# Swaps in an antibody Fv against a Toprim domain-containing protein

The target is a Toprim domain-containing protein from Bacillota.

Target sequence: MNVARKVIIVEGKTDKRRLLELLAEPVEVICTYGTLSEAKIEDMIVPLQVEEDVYILVDADDAGNKMRSQLKRELPNARHLYTRRMYREVATTPVDYLIEVLAKAHFEIKTDYLL

Starting Fv, numbered sequentially along each chain: VH: EVQLVESGGGLVQPGGSLRLSCAASGFTFSDYDMNWVRQAPGKGLEWVGEIIFLGPVGTTHYAESVKGRFTISRDDSKNSLYLQMNSLKTEDTAVYYCARELIVRNLDSDYEYGLDPWGQGTTVTVSS VL: DIVMTQTPLSLSVTPGQPASISCKSSQSLDDPIYGGFLNWVLQKPGQSPQRLIYDVSNRASGVPDRFSGSGSGTDFTLKISRVEAEDVGVYYCMQTKGLPTFGQGTKLEIK

A model of the two together, with the target as the first chain:
Amino acid sequence: MNVARKVIIVEGKTDKRRLLELLAEPVEVICTYGTLSEAKIEDMIVPLQVEEDVYILVDADDAGNKMRSQLKRELPNARHLYTRRMYREVATTPVDYLIEVLAKAHFEIKTDYLL
Amino acid sequence: EVQLVESGGGLVQPGGSLRLSCAASGFTFSDYDMNWVRQAPGKGLEWVGEIIFLGPVGTTHYAESVKGRFTISRDDSKNSLYLQMNSLKTEDTAVYYCARELIVRNLDSDYEYGLDPWGQGTTVTVSS
Amino acid sequence: DIVMTQTPLSLSVTPGQPASISCKSSQSLDDPIYGGFLNWVLQKPGQSPQRLIYDVSNRASGVPDRFSGSGSGTDFTLKISRVEAEDVGVYYCMQTKGLPTFGQGTKLEIK
Repeated sequence: MNVARKVIIVEGKTDKRRLLELLAEPVEVICTYGTLSEAKIEDMIVPLQVEEDVYILVDADDAGNKMRSQLKRELPNARHLYTRRMYREVATTPVDYLIEVLAKAHFEIKTDYLL
Repeated sequence: EVQLVESGGGLVQPGGSLRLSCAASGFTFSDYDMNWVRQAPGKGLEWVGEIIFLGPVGTTHYAESVKGRFTISRDDSKNSLYLQMNSLKTEDTAVYYCARELIVRNLDSDYEYGLDPWGQGTTVTVSS
Repeated sequence: DIVMTQTPLSLSVTPGQPASISCKSSQSLDDPIYGGFLNWVLQKPGQSPQRLIYDVSNRASGVPDRFSGSGSGTDFTLKISRVEAEDVGVYYCMQTKGLPTFGQGTKLEIK
């Protein structure tokens, strides 16, 4: 039985699908689908407070930075993954750079994408 | 052959409970998010909820119409998906389908996405 | 929730003639990588739903090339270039940008 041990929080399905294409290990990818309301925080984020391997990968724009600040307050031990500002969005980040970010965080990458 | 088979439907009174099962075969069940979709008699399709593949949290999402009353679970050792329905209402009367969410690229084919496959459905009737 | 609106709700077509179904969403479904989060599902009489088109325009495996999807933003179209008897059923658009929602369905019948 494959059981995901790591959780990545992203904004939407584009980010989720892109990550699942690259990752060789099972990872629970959680989409916030926009603004984090109090209800979303209680339903989606609070349950993660007891988990050790939580990662945050959101856009490098004003909306993403606001979401990251909210997530930092709720998940103080979560690890943050950053794209460079010149890429602005996770979805538009070059594949090679996204692989580097994930590999530095010790995610397993599918061999098809390794050089 | 990839298959999903629902069971557990039946007649139940309003306020009652019922548990549906979905048996999966022909694929690695634990790798996929799973969905429940329902169809009221003579009506269209309505998404009910999802459970992402098993992870530390086991995240579920629900349509507003069933939130708080329905619970999705999975047992990957049995290749099974479940829908626990509590506080049933007459508007919950429907055929209930399970469906696999296909997201990943397959090396034997081009990239694919969608709800595939769907089960044959199981009928739930909530009536006094 | 993203509201999906289909037109027409019913369509009666002479065999061999084209058919067109419109789907409009309450917000943009565009995606820079995958094109769009718009899918089409077909439910034939007495059968379970089946995947037809994903990501706006990609045909699922086994779907004949007379089916095509197109569109962007909030406006999407499913076309059947030459309707056959086996195409009867109810066609649903479905968005997957947020929590999934379906259009009301379009029933296709043969005259």

Every structure and every effect on binding described here is a computed prediction, and none has been measured.

## Design 1: heavy-chain P56N

What happens when asparagine replaces the rigid Pro56 in CDR-H2?

Result: The predicted effect is negative, so the starting Fv remains the parent, the best design so far on which the next is built. Neither version is placed reliably on the target, so contacts cannot explain the difference.

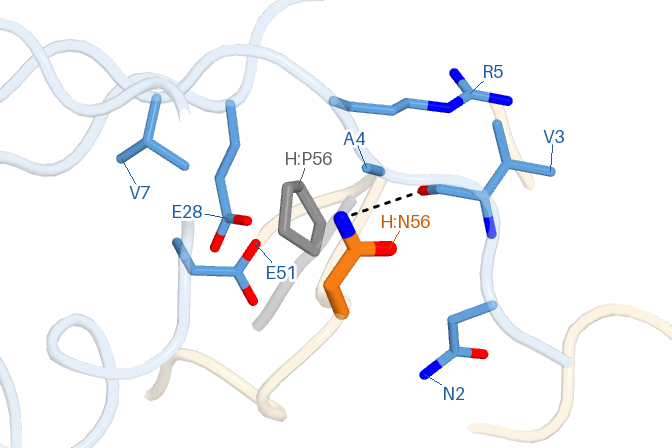
Heavy-chain P56N near target Arg5, Val7 and Glu51, with the old side chain in gray, the new one in orange and target residues in blue. These views use one predicted model apiece and draw its polar contacts as dashes; the description keeps to bonds found in a majority of the models.

## Design 2: light-chain Y34F

How does the Fv fare if Tyr34 in CDR-L1 keeps its ring but not its hydroxyl?

Result: It ranks worse, and tyrosine stays. The binding geometry remains uncertain, so no partner can be assigned to the hydroxyl.

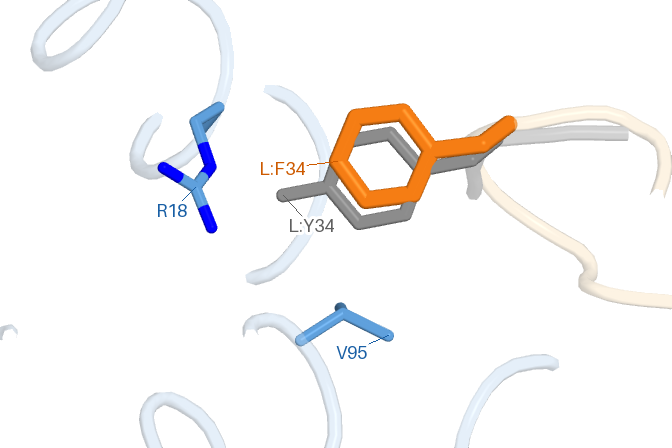
Light-chain Y34F near target Arg18 and Val95, with the old binder laid onto the new pose.

## Design 3: light-chain Y34R

What if the same tyrosine becomes a flexible, positively charged arginine?

Result: Predicted affinity decreases, and the swap is dropped. There is again no dependable model of the complex from which to read a cause.

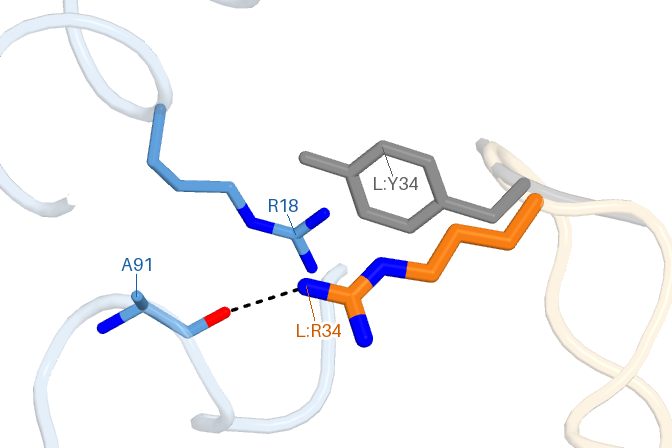
Light-chain Y34R near target Arg18 and Ala91, with the old binder laid onto the new pose.

## Design 4: heavy-chain D31S and P56A

What comes of pairing a neutral serine in CDR-H1 with alanine in place of the CDR-H2 proline?

Result: The pair is expected to reduce affinity, and neither swap is kept. Their effects cannot be separated, and the docking is too uncertain to interpret.

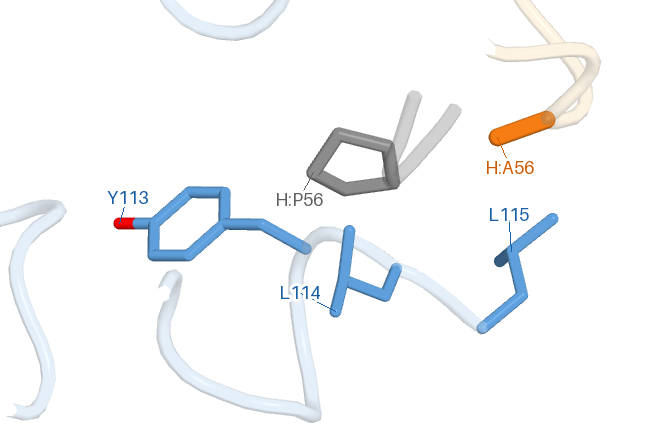
Heavy-chain P56A near target Tyr113, Leu114 and Leu115, with the old binder laid onto the new pose.

## Design 5: heavy-chain V104G

What does removing the branched side chain of Val104 in CDR-H3 do?

Result: Predicted affinity increases, and this design becomes the parent. The Fv now takes up a defined position on the target, although Gly104 has no consistent partner there. The benefit is presumably indirect: glycine may relieve crowding or let the loop adopt a shape that valine disfavors.

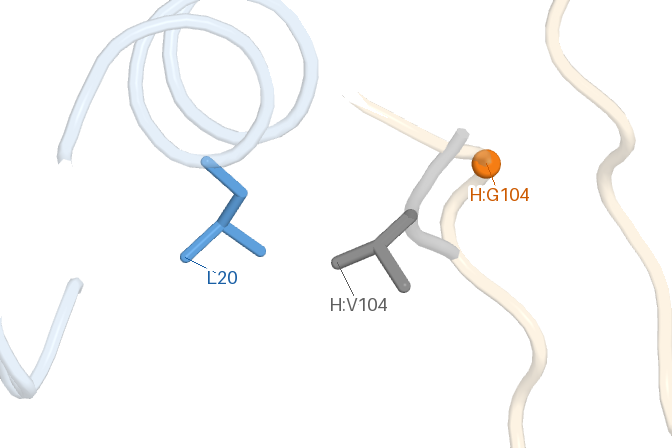
Heavy-chain V104G near target Leu20.

## Design 6: heavy-chain L54W

How does a bulky tryptophan compare with Leu54 in CDR-H2?

Result: The design ranks about the same, and the parent stands. Leu54 has no lasting contact, whereas Trp54 hydrogen-bonds to target Asn2 and rests against it and Pro26. Meanwhile, heavy-chain Phe53 loses touch with target Val27 and Glu28, so gains and losses may cancel.

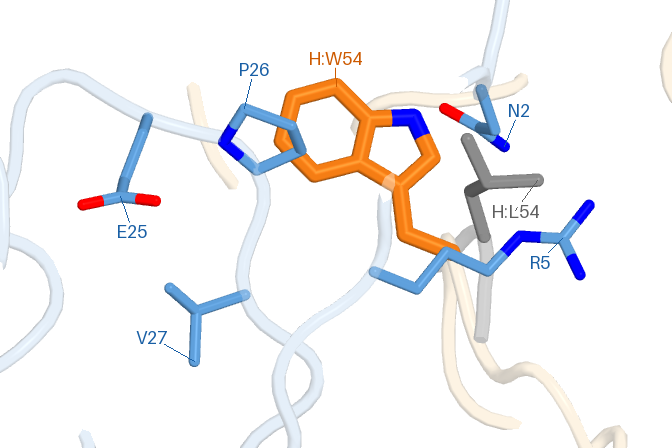
Heavy-chain L54W near target Asn2, Pro26 and Val27.

## Design 7: light-chain Y34Q

What is the effect of glutamine, polar but not aromatic, at position 34 in CDR-L1?

Result: The predicted effect is strongly negative, and Tyr34 is retained. In the parent it lies against target Thr14 and Arg17 and hydrogen-bonds to the backbone of Arg18. With glutamine, the Fv can no longer be placed reliably, which suggests that tyrosine anchors it to this helix.

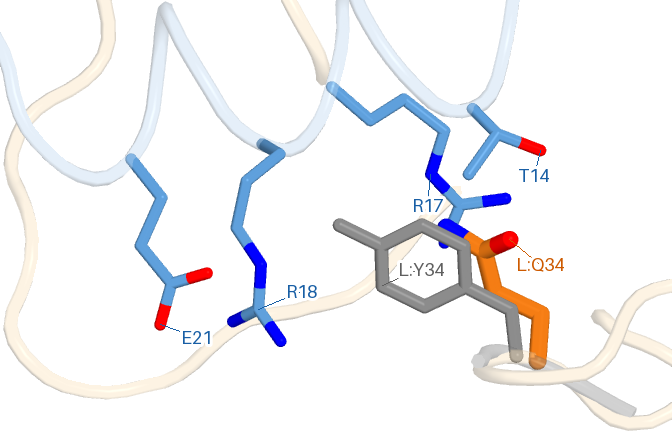
Light-chain Y34Q near target Thr14, Arg17, Arg18 and Glu21, with the variant laid onto the parent's pose.

## Design 8: light-chain T96D

What follows when Thr96 in CDR-L3 becomes a negatively charged aspartate?

Result: Predicted affinity increases greatly, and the swap is carried forward. Thr96 only grazes target Lys13, while Asp96 makes a backbone hydrogen bond with it and a salt bridge with Arg17. A carboxylate plausibly suits this basic stretch of helix.

Other contacts appear too. Heavy-chain Tyr113 hydrogen-bonds to target Glu21, and light-chain Tyr34 and Phe37 settle against target Arg18 and Arg17, respectively.

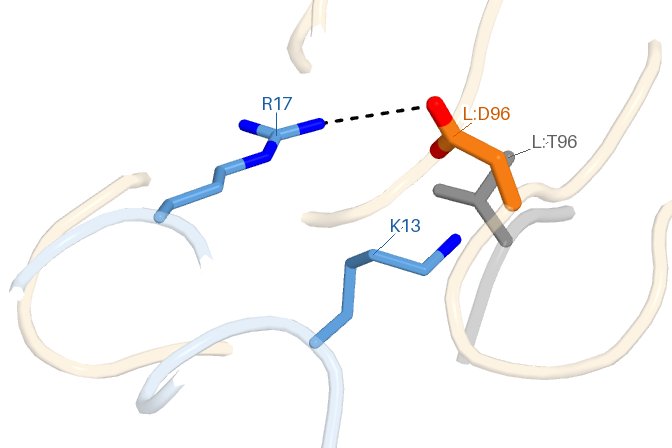
Light-chain T96D near target Lys13 and Arg17.

## Design 9: light-chain I33Q

Does it matter if the hydrophobic Ile33 in CDR-L1 turns into glutamine?

Result: Predicted affinity is essentially unchanged, so the parent keeps isoleucine. Ile33 leans on target Thr14 and Gln33 on target Arg18, apparently an even trade.

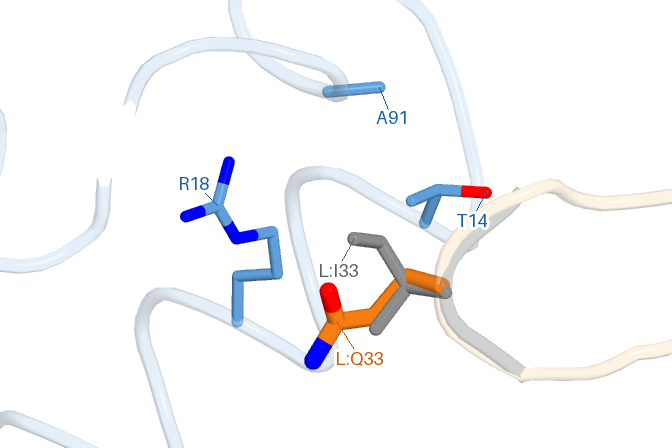
Light-chain I33Q near target Thr14, Arg18 and Ala91.

## Design 10: heavy-chain L54G and light-chain I33Y

What if Leu54 in CDR-H2 shrinks to glycine while Ile33 in CDR-L1 grows to tyrosine?

Result: The design ranks better, and both swaps enter the parent. Heavy-chain Leu54 only brushes target Val3 and Ala4, but Gly54 makes a backbone hydrogen bond with Arg5. Light-chain Tyr33 keeps isoleucine's contact with target Thr14, extends to Arg18 and Pro94, and hydrogen-bonds to Arg18. Heavy-chain Arg105 also gains a hydrogen bond to the backbone of target Ala24.

Glycine may allow a closer approach while tyrosine covers more surface, but neither swap is tested alone, so the credit cannot be divided.

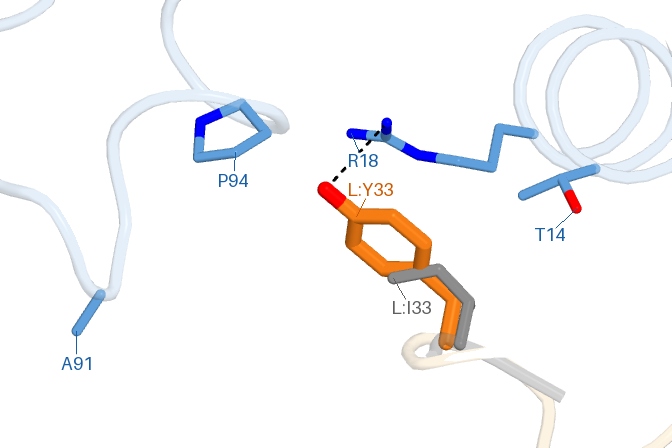
Light-chain I33Y near target Thr14, Arg18 and Pro94.

## Design 11: light-chain Y34R

How does arginine at position 34 in CDR-L1 fare in the current parent?

Result: It ranks far worse and is discarded. Tyr34 spans target Thr14, Arg17, Arg18 and Glu21, hydrogen-bonding to Glu21 and the Arg18 backbone. Arg34 offers only a salt bridge with Glu21. Heavy-chain Arg105 also lets go of target Ala24 and Pro26, and light-chain Asp31 loses its hydrogen bond to target Thr14.

New salt bridges form elsewhere, to target Lys13 and Arg17, but charge pairing seems a poor substitute for the fit of the tyrosine.

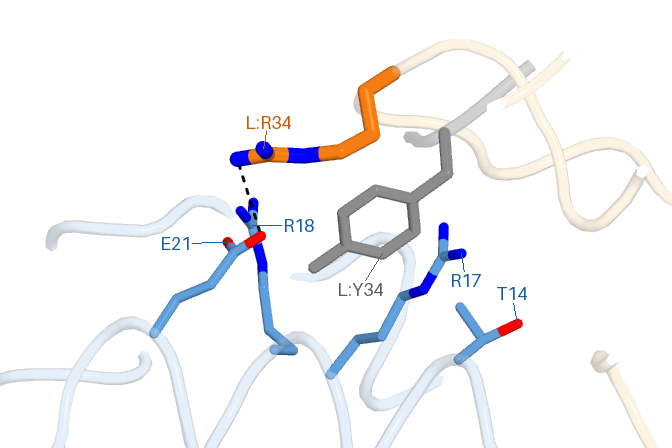
Light-chain Y34R near target Thr14, Arg17, Arg18 and Glu21.

## Design 12: light-chain D31F and D96Y

What happens when aromatic rings replace aspartates in CDR-L1 and CDR-L3?

Result: Predicted affinity decreases sharply, and both aspartates stay. In the parent, Asp31 touches and hydrogen-bonds to target Thr14, while Asp96 engages target Lys13 and Arg17. The variant has no trustworthy docked position. Lost negative charge or added bulk beside the basic helix could be responsible, at either position or both.

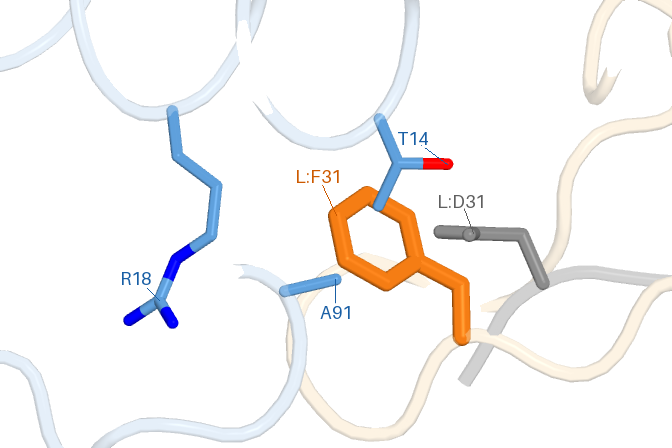
Light-chain D31F near target Thr14, Arg18 and Ala91.

## Design 13: heavy-chain P56Y and light-chain Y33P

What if CDR-H2 trades proline for tyrosine while CDR-L1 does the reverse?

Result: This combination is expected to reduce affinity greatly and is not kept. Heavy-chain Pro56 nestles against target Arg5, Val7 and Glu51, of which Tyr56 retains only Glu51. Light-chain Pro33 merely skims target Arg18, giving up tyrosine's hydrogen bond and its contacts with Thr14 and Pro94.

CDR-H3 also loses contacts with target Ala24, Pro26 and Lys110, though new polar links form to target Lys13, Arg17 and Arg18. Both swapped sites shed packing, so either could drive the decline.

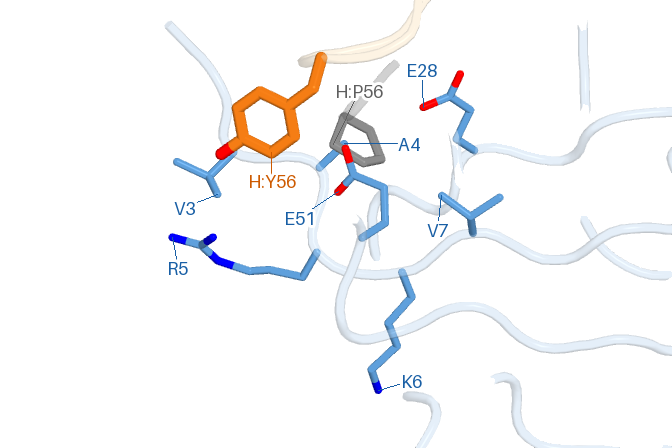
Heavy-chain P56Y near target Arg5, Val7, Glu28 and Glu51.

## Design 14: heavy-chain P56N

How does the current parent respond to asparagine alone at position 56 in CDR-H2?

Result: The predicted effect is negative, and proline remains. Asn56 touches and hydrogen-bonds to target Glu51 but lacks proline's contacts with Arg5 and Val7. Backbone hydrogen bonds disappear from heavy-chain Val57 and Gly58 to target Glu28, and from heavy-chain Asn106 to target Lys110. Proline may hold CDR-H2 in a shape that presents its backbone to the target strand.

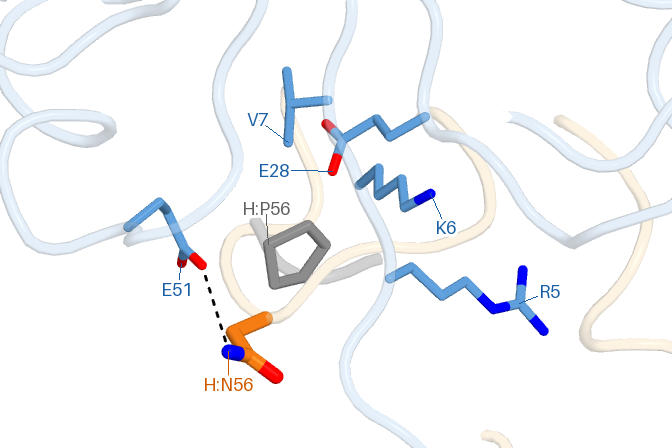
Heavy-chain P56N near target Arg5, Val7, Glu28 and Glu51.

## Design 15: heavy-chain I52R

What does a long, positively charged arginine do in place of Ile52 in CDR-H2?

Result: The design ranks far worse, leaving the parent unchanged. Ile52 sits against target Glu28, whereas Arg52 forms a salt bridge with it and reaches Ile30. However, the Fv shifts, and heavy-chain Pro56, Val57 and Thr59 lose contacts with target Val7, Glu28 and Ile30, respectively. Making room for arginine probably costs more than the salt bridge returns.

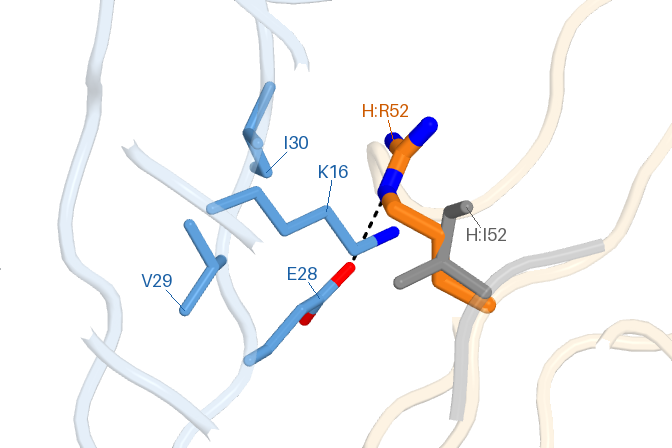
Heavy-chain I52R near target Lys16, Glu28 and Ile30.

## Design 16: heavy-chain P56N and light-chain Y34V

What if asparagine at position 56 in CDR-H2 is joined by valine at position 34 in CDR-L1?

Result: Predicted affinity decreases steeply, and neither swap is adopted. Of proline's partners, heavy-chain Asn56 keeps only target Glu51, and the neighboring backbone bonds to target Glu28 are again lost. Light-chain Val34 still meets target Thr14, Arg17 and Arg18, with a backbone hydrogen bond to Arg17, but loses Glu21 and tyrosine's hydrogen bonds. Heavy-chain Phe53 moves from target Leu20 to Val27.

Since P56N alone does less harm to the same parent, Y34V probably adds to the loss.

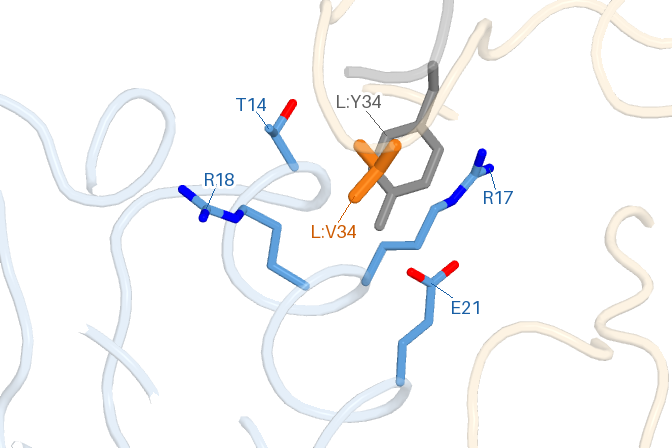
Light-chain Y34V near target Thr14, Arg17, Arg18 and Glu21.

## Heavy-chain L54G and V104G with light-chain I33Y and T96D

Design 10, which carries these four swaps, is the best overall. It ranks far better than the starting Fv, and its interface is predicted with confidence.

Final sequence: VH: EVQLVESGGGLVQPGGSLRLSCAASGFTFSDYDMNWVRQAPGKGLEWVGEIIFGGPVGTTHYAESVKGRFTISRDDSKNSLYLQMNSLKTEDTAVYYCARELIGRNLDSDYEYGLDPWGQGTTVTVSS VL: DIVMTQTPLSLSVTPGQPASISCKSSQSLDDPYYGGFLNWVLQKPGQSPQRLIYDVSNRASGVPDRFSGSGSGTDFTLKISRVEAEDVGVYYCMQDKGLPTFGQGTKLEIK

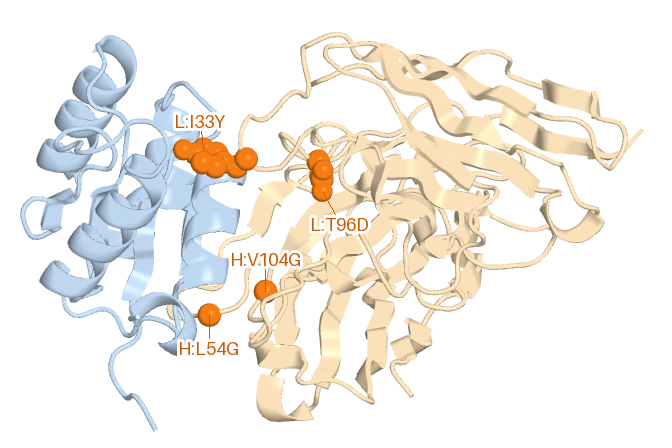
The whole final complex, with the target in pale blue, the binder in pale orange and side chains that differ from the start as orange spheres.

## What this target wants from a binder

Along the target helix from Lys13 to Glu21, the predictions favor aromatic rings supported by acidic side chains. Light-chain Tyr34 has the strongest case, since every design replacing it ranks worse. Light-chain Asp96, the one swap with a large predicted benefit, pairs with target Arg17. In the model, light-chain Asp55 shares that arginine, light-chain Asp31 bonds to target Thr14, and heavy-chain Asp33 pairs with target Lys16. Light-chain Tyr33 and Phe37 and heavy-chain Phe53, Tyr111 and Tyr113 add aromatic cover, though none is tested alone.

Around target Arg5, Val7, Glu28 and Ile30, the predictions favor preserving the shape of CDR-H2. That means hydrophobic Ile52 and rigid Pro56 in the heavy chain, with the backbone of residues 57 to 59 bonded to target Glu28. Glycine is preferred to valine at heavy-chain position 104, perhaps for room or flexibility. Heavy-chain Gly54 and light-chain Tyr33 are supported as a pair.

The predictions argue against replacing light-chain Tyr34 or heavy-chain Pro56, and against making light-chain Asp31 and Asp96 both aromatic. They also disfavor arginine at heavy-chain position 52 or light-chain position 34, where a new salt bridge comes at the expense of existing packing and hydrogen bonds.